# Designing a minibinder for a DUF1963 domain, one variant at a time

The target is a DUF1963 domain-containing protein from Vibrionaceae. The starting design is a 63-residue helical minibinder. Every structure and outcome here is computed: complexes are modelled, and variants are ranked by how good their interfaces look, with no laboratory measurement.

Target sequence: MYISLSKNDAVSFSYIGGKPMLPTDVRIPVHPDSGSQMTFFFQVLLPEWHKWAGKLISVFCVTDDFVLDRILPEMVVYNESGYNVDSDCIQFKQDFFKIIVSNIKQCTIKDEYKEVLRYQSLEISSCEANSFGFIGKKPKWLVGDESPLTLDGEAFFDFLFQINIDLYFPKLESAPKQKTENFEESSGIRDSYIDDYSLFAGNAVYFFGEKDSELVYMVSQS

Starting binder: RVPFGSLHEKALALDRDDLVEYMADLFRENRDESFALFNFFRRIVKRKGIDLSDEEIKAIARR

The predicted pose of the binder on its target:
């Protein structure tokens, strides 16, 4: 089934932008150094037919700063499937983004969140056109199967969902330009020349979760 | 905007020298998306097993 932009503004727990839904005691993620609010990109509610039915997967990323090794998901291997992932790969270097797994029954809208990205509702559809992503039992691999098998040598990953390559996230006019790497000799960080935000460099991203720890490992393809 | 979804098959098929020139062309044509292009090509280089470092790719971007 495809995850697609909804034509009608029916109430949905899956959406891009706006305000996140989180449990009362879960705080909105912040930049680890400055304490500034991370940008909420999207959330996806896993449907009743999925192994993780009723789990809400929320994605946050720093957009007011940039450090390559901290802002992109790390690939454990290339061109292989059935491998082990150490939990250290998921949690230590890549602290400019957060993937939060929540139970939908415990979530409420975080009204204190200052909106950055334009709200766009998502729905499950059989139609691939204008899709945002895909949810099913197996990934639809762009380049080839790079599925992990185990976390820390024991626990098994489940495929959760994937987002398409080349996604764009329109920002509100009031939101600042996204920071990106400056490749000039004076180096550092600059404002993006593009108003829309990008997530994880616009890669196709495949989300794999371990059910007991709720740790999420991401495979990126481009 | 760069349509990475339509470029990866071509990029994977190129040998090292052709890939370097392809990178240079795309970086020149798409300065607004330098980071996305860098990420795209660093992953292509790793998938192909080509000996190009991140710094060498950045140098190509500055050409």
């Amino acid at each position: 089934m495809y995850i697609s932009l909804s034509k009608n503004d029916a109430v949905s727990f899956s959406y891009i932008g706006g305000k996140p839904m989180l449990p009362t005691d879960v705080r909105i993620p912040v930049h680890p150094d400055s304490g500034s609010q991370m940008t909420f990109f999207f959330q996806v509610l896993l449907p009743e037919w999925h192994k993780w039915a009723g789990k809400l997967i929320s994605v946050f990323c720093v957009t007011d700063d940039f450090v390559l090794d901290r802002i992109l998901p790390e690939m454990v291997v290339y061109n292989e499937s059935g491998y082990n992932v150490d939990s250290d790969c998921i949690q230590f270097k890549q602290d400019f983004f957060k993937i939060i797994v929540s139970n939908i029954k415990q979530c409420t809208i975080k009204d204190e969140y200052k909106e950055v990205l334009r709200y766009q509702s998502l729905e499950i559809s059989s139609c691939e056109a204008n899709s945002f992503g895909f949810i099913g039992k197996k990934p639809k691999w762009l380049v080839g199967d790079e599925s992990p098998l185990t976390l820390d040598g024991e626990a098994f990953f489940d495929f959760l969902f994937q987002i398409n390559i080349d996604l764009y996230f329109p920002k509100l006019e009031s939101a600042p330009k996204q920071k990106t790497e400056n490749f000039e000799e004076s180096s550092g960080i600059r404002d993006s020349y593009i108003d829309d935000y990008s997530l994880f460099a616009g890669n196709a991203v495949y989300f794999f979760g371990e059910k007991d720890s709720e740790l999420v490992y991401m495979v990126s393809q481009s | 905007r760069v349509p990475f979804g339509s470029l990866h098959e071509k990029a994977l098929a190129l040998d090292r020298d052709d890939l370097v020139e392809y990178m240079a062309d795309l970086f020149r044509e798409n300065r607004d998306e330098s980071f996305a292009l860098f990420n795209f090509f660093r992953r292509i280089v790793k998938r192909k097993g080509i000996d190009l470092s991140d710094e060498e790719i950045k140098a190509i971007a500055r050409r």

The binder's third helix forms the center of the modelled interface. Its F35 sits among the target's F66, L68, L72 and A201, while F38 touches L68 and F183. Further along, R47 pairs with the target's E146 and reaches Y78 and V143. The first helix lies near I165, D166 and L142, and the fourth places K58 beside E181. The target therefore offers greasy patches edged with charge. Each variant below is compared with the running best.

## F35A, K58V and R62E

This variant shrinks F35 and changes two charged residues on the fourth helix. It is predicted to bind far more weakly, so the starting design remains the running best. Before the change, F35 fills a greasy patch, K58 forms a salt bridge with the target's E181, and R62 hydrogen-bonds to the backbone of F183. The new complex is not placed reliably enough to read its contacts. Losing a large aromatic ring and a charge partner for E181 probably hurts, but the mutations can't be separated.

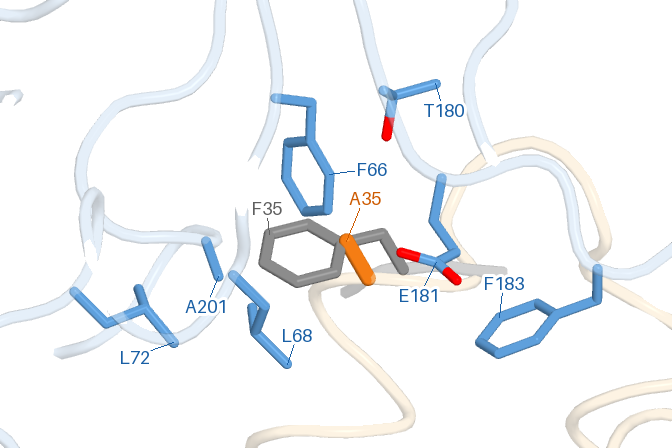
F35A in close-up, with the old side chain gray, the new one orange and target residues including F66, L68, L72 and A201 blue. In every panel, a dashed line is a polar contact in that particular model; the text follows the consensus of the predictions, so the two can differ.

## G5L and H8R

Both mutations are on the first helix. Together they come out ahead in the prediction, and this variant becomes the running best. G5 offered only a backbone hydrogen bond to the target's D166; L5 instead rests against I165. H8 touched L142 and V143, whereas R8 touches L142 and S222 and hydrogen-bonds to the backbone of S222. A plausible reason is that leucine suits greasy I165 while arginine adds a polar contact, though neither mutation is tested alone.

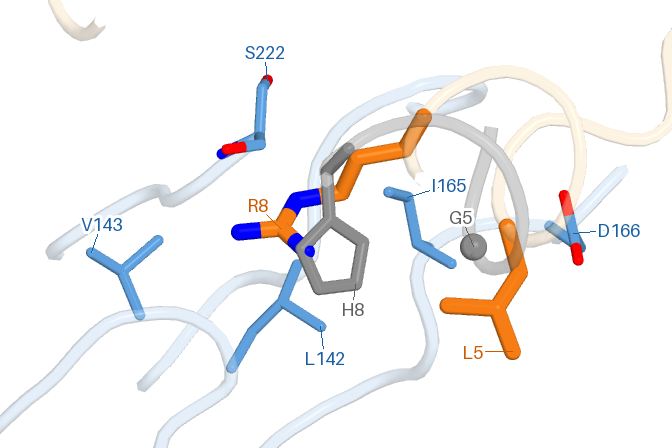
G5L and H8R beside the target's L142, V143, I165, D166 and S222.

## R1K, S34A and F35W

Here the binder's first residue changes along with two neighbors at the start of the third helix. The variant ranks lower, and the running best stays. K1 still touches the target's Y168 but loses R1's salt bridge with D196. A34 keeps S34's contact with F183, and W35 reaches L72 and A201 as well as F66 and L68. More contact around position 35 evidently doesn't rescue the whole; the lost salt bridge may be part of the cost.

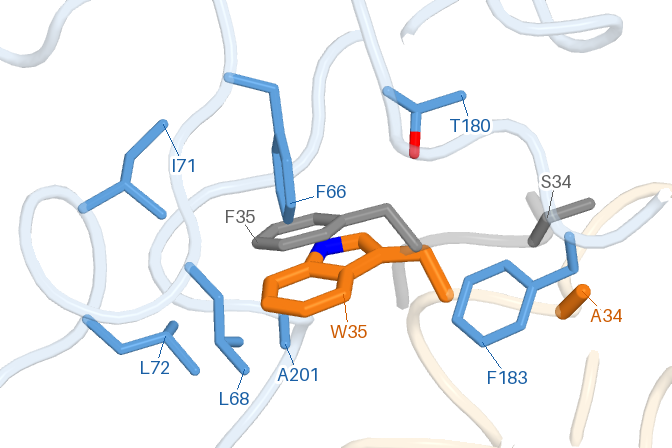
F35W and S34A near the target's F66, L68, L72, F183 and A201.

## R1M and S34A

With F35 left intact, this variant pairs S34A with a different change at position 1. It is predicted to be strongly deleterious and is not carried forward. M1 keeps the contact with the target's Y168, but an uncharged side chain can't form the salt bridge that R1 makes with D196. A34 again touches F183 as S34 did. The missing charge pair is the likeliest visible cause, although it hardly accounts for so large a drop.

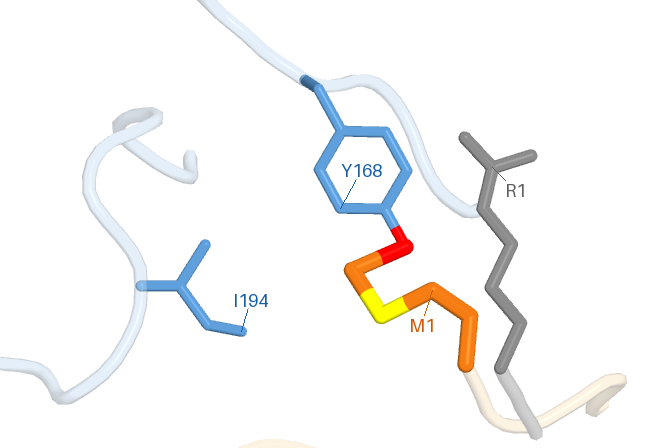
R1M near the target's Y168 and I194, with the old binder laid onto the new pose.

## L12F and N39D

One mutation enlarges a greasy residue on the first helix, and the other gives the third helix a negative charge. The pair is predicted to bind more tightly and becomes the running best. L12 had no steady contact, while F12 just grazes the target's V143 and S222. N39 had only light contact with L72 and N203; D39 settles against L72 and A201 and hydrogen-bonds to N203. The firmer polar contact at position 39 may help most, but that is an inference from a paired change.

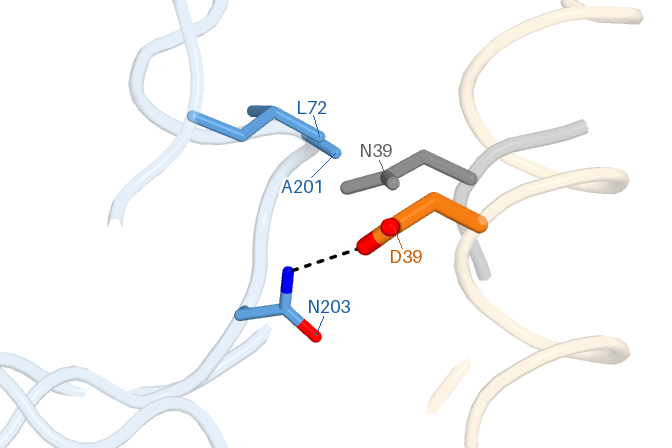
N39D beside the target's L72, A201 and N203.

## D39H, K46I and A61G

These mutations touch the third and fourth helices. The variant falls far behind in the prediction, leaving the running best unchanged. H39 keeps D39's contacts with the target's L72 and A201 and its hydrogen bond to N203. I46 still rests against Y78, as K46 did. G61, smaller than A61, has only slight contact with F183. Elsewhere, R47 loses its contacts with N79 and Q221. These modest losses don't explain the size of the fall.

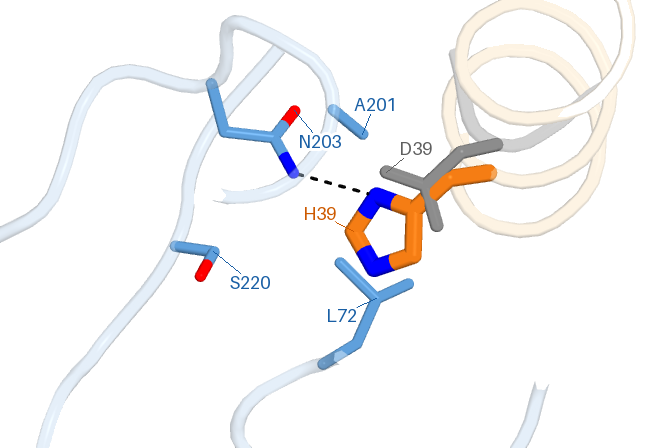
D39H near the target's L72, A201, N203 and S220.

## L5Q, R8Y and E33D

Two first-helix residues and one loop residue change together. This variant is predicted to bind far more weakly, and the running best stands. Q5 touches the target's L142 and I165 but loses L5's backbone hydrogen bond to D166. Y8 touches V143 instead of R8's partners, L142 and S222. D33, shorter than E33, makes only faint contact with Y168 and I194. Swapping a greasy side chain for a polar one beside I165 may contribute, but the three effects are tangled.

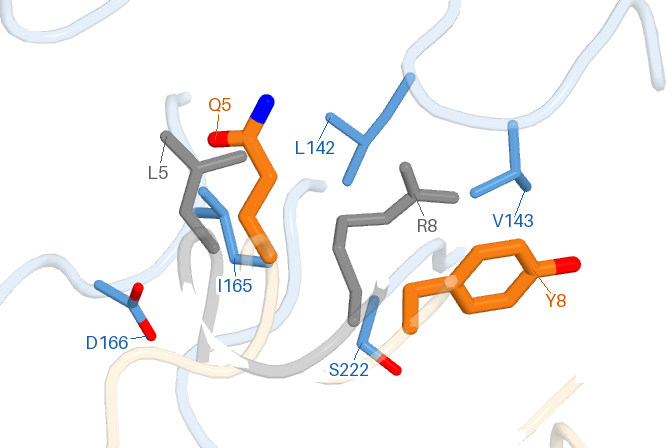
L5Q and R8Y near the target's L142, V143, I165, D166 and S222.

## F35W and R47P

Tryptophan returns at position 35, this time with proline replacing R47. The prediction is strongly unfavorable, so neither mutation is kept. W35 holds all of F35's contacts, adds F183 and hydrogen-bonds to the target's T180. R47 had paired with E146, hydrogen-bonded to the backbone of S220 and touched Y78, N79, V143 and Q221; P47 only skims N79. Losing the arginine's charge probably matters, and proline is also a poor fit within a helix.

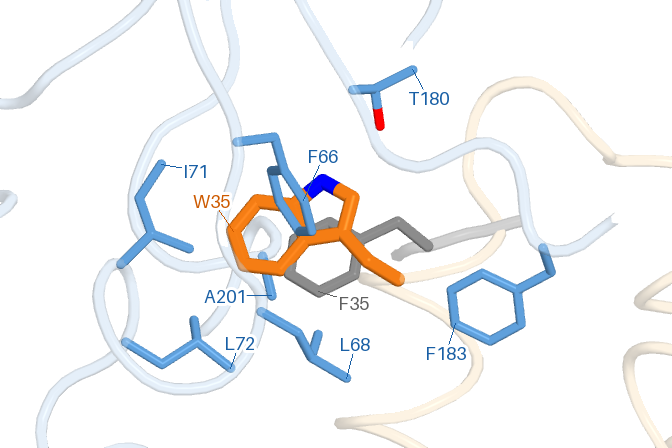
F35W among the target's F66, L68, L72, T180, F183 and A201.

## R8H, F12K and K46A

This variant restores the starting histidine at position 8 and changes two other sites. It is predicted to be deleterious, and the running best carries on. H8 hydrogen-bonds to the backbone of the target's S222 but gives up R8's contact with L142. K12 loses F12's light touch on V143 and S222. A46 still meets Y78, as K46 did. A charged lysine is probably a poor substitute for phenylalanine near V143, though the bundle leaves this unproven.

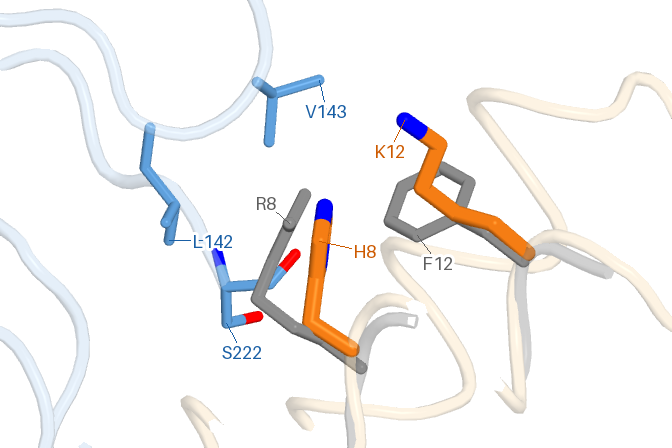
R8H and F12K near the target's L142, V143 and S222.

## A36E, L52I and K58R

The third helix, a loop and the fourth helix each receive one mutation. The variant ranks higher and becomes the running best. A36 only brushed the target's A201; E36 rests against it and hydrogen-bonds to S198. Position 52 has no steady target contact before or after. R58 preserves K58's salt bridge with E181 and contact with F183. E36 brings the clearest new contact at a mutated site, so it may drive the gain, but no variant isolates it.

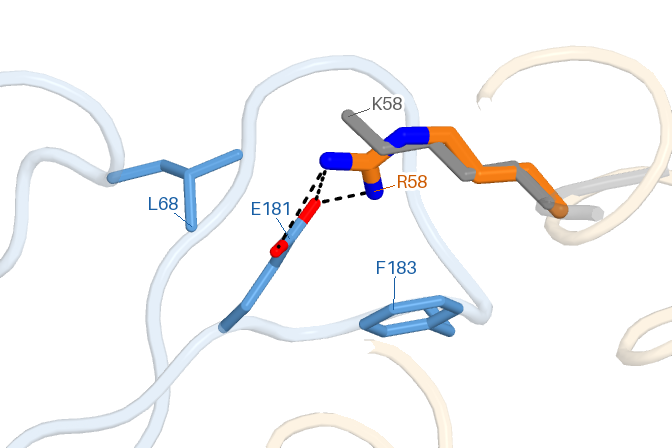
K58R beside the target's L68, E181 and F183.

## F4R, R8G and D32Q

Two first-helix residues change along with one in the loop. The result is predicted to bind more weakly, and the running best holds. R4 forms a salt bridge with the target's D166 and hydrogen-bonds to the backbone of A201, but loses F4's contact with I165. G8 has no steady contact where R8 had reached L142 and S222. Q32 still touches Y193 and I194 but loses D32's backbone hydrogen bond to R190. The new charge pair apparently doesn't repay these losses.

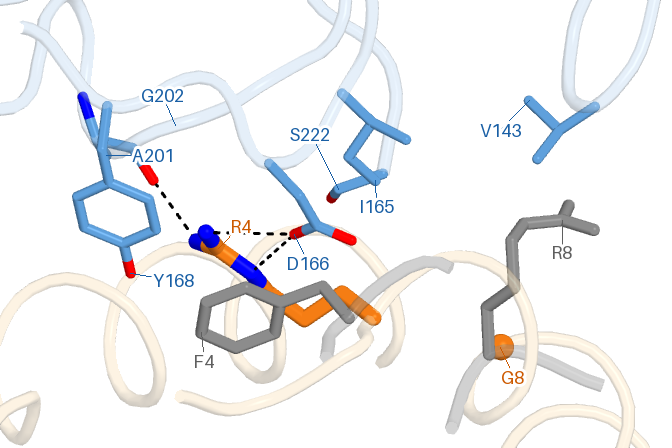
F4R and R8G near the target's I165, D166, A201, G202 and S222.

## F12Y and R47S

A hydroxyl is added at position 12, and a small polar residue replaces R47. This combination comes out behind in the prediction and is set aside. Y12 hydrogen-bonds to the backbone of the target's S222 but loses F12's contact with V143. S47 keeps only the backbone hydrogen bond to N79, giving up the salt bridge with E146 and the contacts with Y78, V143 and Q221. Serine is too short and uncharged to replace arginine, which probably outweighs the tyrosine's new bond.

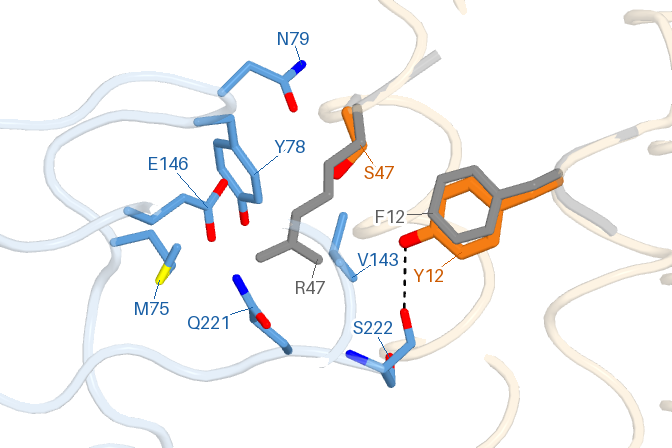
R47S and F12Y near the target's Y78, N79, V143, E146 and S222.

## R1H, F38I and F40Y

Three changes fall at the binder's start and along its third helix. The variant ranks lower than the running best, which stays in place. H1 keeps R1's contacts with the target's Y168 and I194, and Y40 keeps F40's contact with S222. I38 still meets F183 but loses F38's contact with L68. R8 also loses its hydrogen bond to the backbone of L142. Trading an aromatic ring for a smaller side chain at position 38 may weaken the greasy core.

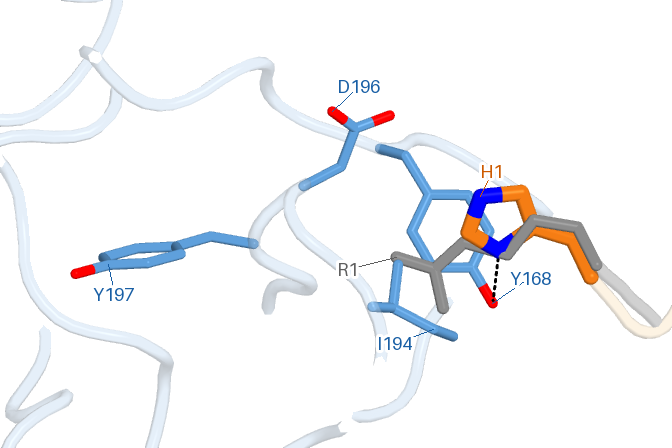
R1H near the target's Y168, I194, D196 and Y197.

## F4Y and D39W

One aromatic replaces another at position 4, while D39 becomes a much larger side chain. The pair is predicted to be strongly deleterious, so the running best remains. Y4 touches the target's D166 but loses F4's contact with I165 and its backbone hydrogen bond to D166. W39 spreads over L68, L72, A201 and N203, yet loses D39's hydrogen bond to N203. Bulk seems a poor exchange for polarity here, though F4Y may share the blame.

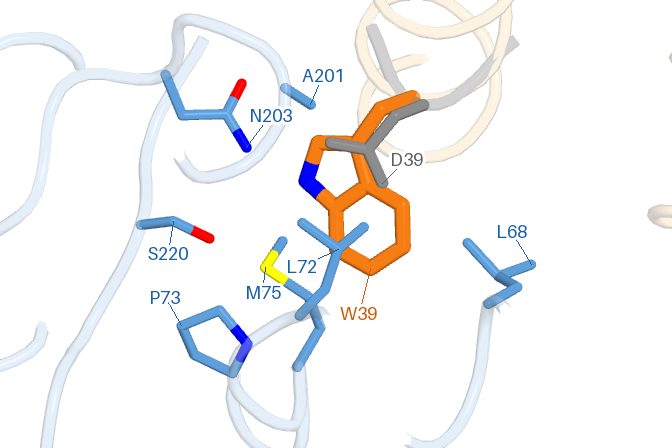
D39W among the target's L68, L72, A201 and N203.

## L5R and D39S

The final pair puts a positive charge at position 5 and a small, neutral residue at position 39. It ranks far lower and is not adopted. R5 keeps L5's contact with the target's I165 and its backbone hydrogen bond to D166. S39 keeps the hydrogen bond to N203 but loses contact with A201. Elsewhere, R8 loses its hydrogen bond to the backbone of L142, and F12 loses V143. Placing charge against greasy I165 may be costly, but the contacts leave much of the drop unexplained.

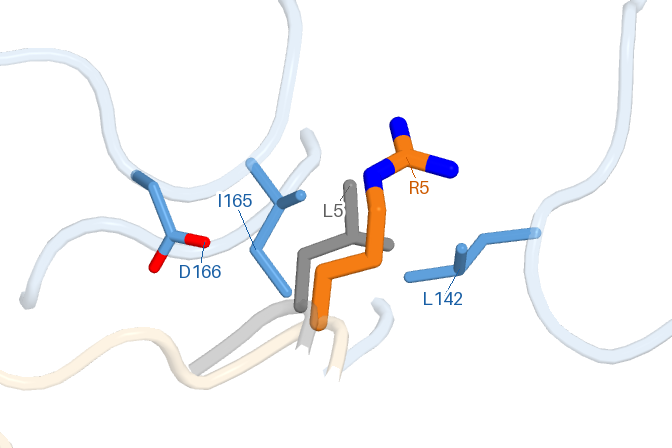
L5R near the target's L142, I165 and D166.

## The overall best

The overall best is the variant that introduced A36E, L52I and K58R, which also carries G5L, H8R, L12F and N39D. It is predicted to bind far more tightly than the starting design.

Final binder: RVPFLSLREKAFALDRDDLVEYMADLFRENRDESFELFDFFRRIVKRKGIDISDEEIRAIARR

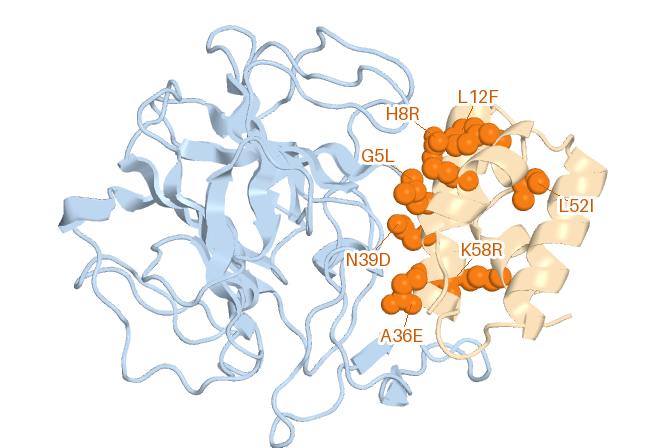
The whole final complex, with the target pale blue, the binder pale orange and the side chains that differ from the start shown as orange spheres.

## What this target wants from a binder

The predictions favor an aromatic core on the third helix. F35 faces the target's F66, L68, L72 and A201, and F38 faces L68 and F183. Variants with alanine or tryptophan at 35, or isoleucine at 38, all fall behind, though always alongside other mutations. Extra contact from tryptophan is no guarantee of a better ranking.

Around that core, charge and polarity matter. R47 is the clearest anchor, meeting E146 and its surroundings; both variants that replace it lose most of those contacts. An arginine or lysine at 58 can pair with E181, and an aspartate at 39 suits N203. Histidine, tryptophan and serine at 39 all appear in much weaker variants, even when the hydrogen bond survives. E36 is a promising partner for S198.

On the first helix, the predictions favor greasy side chains at 4 and 5 near I165, arginine at 8 near L142 and S222, and phenylalanine at 12 near V143. What to avoid is polar or charged replacements at 5, loss of the arginine at 8, and trading away R47's charge. Because mutations were tested in groups, these are preferences to test one at a time, not settled rules.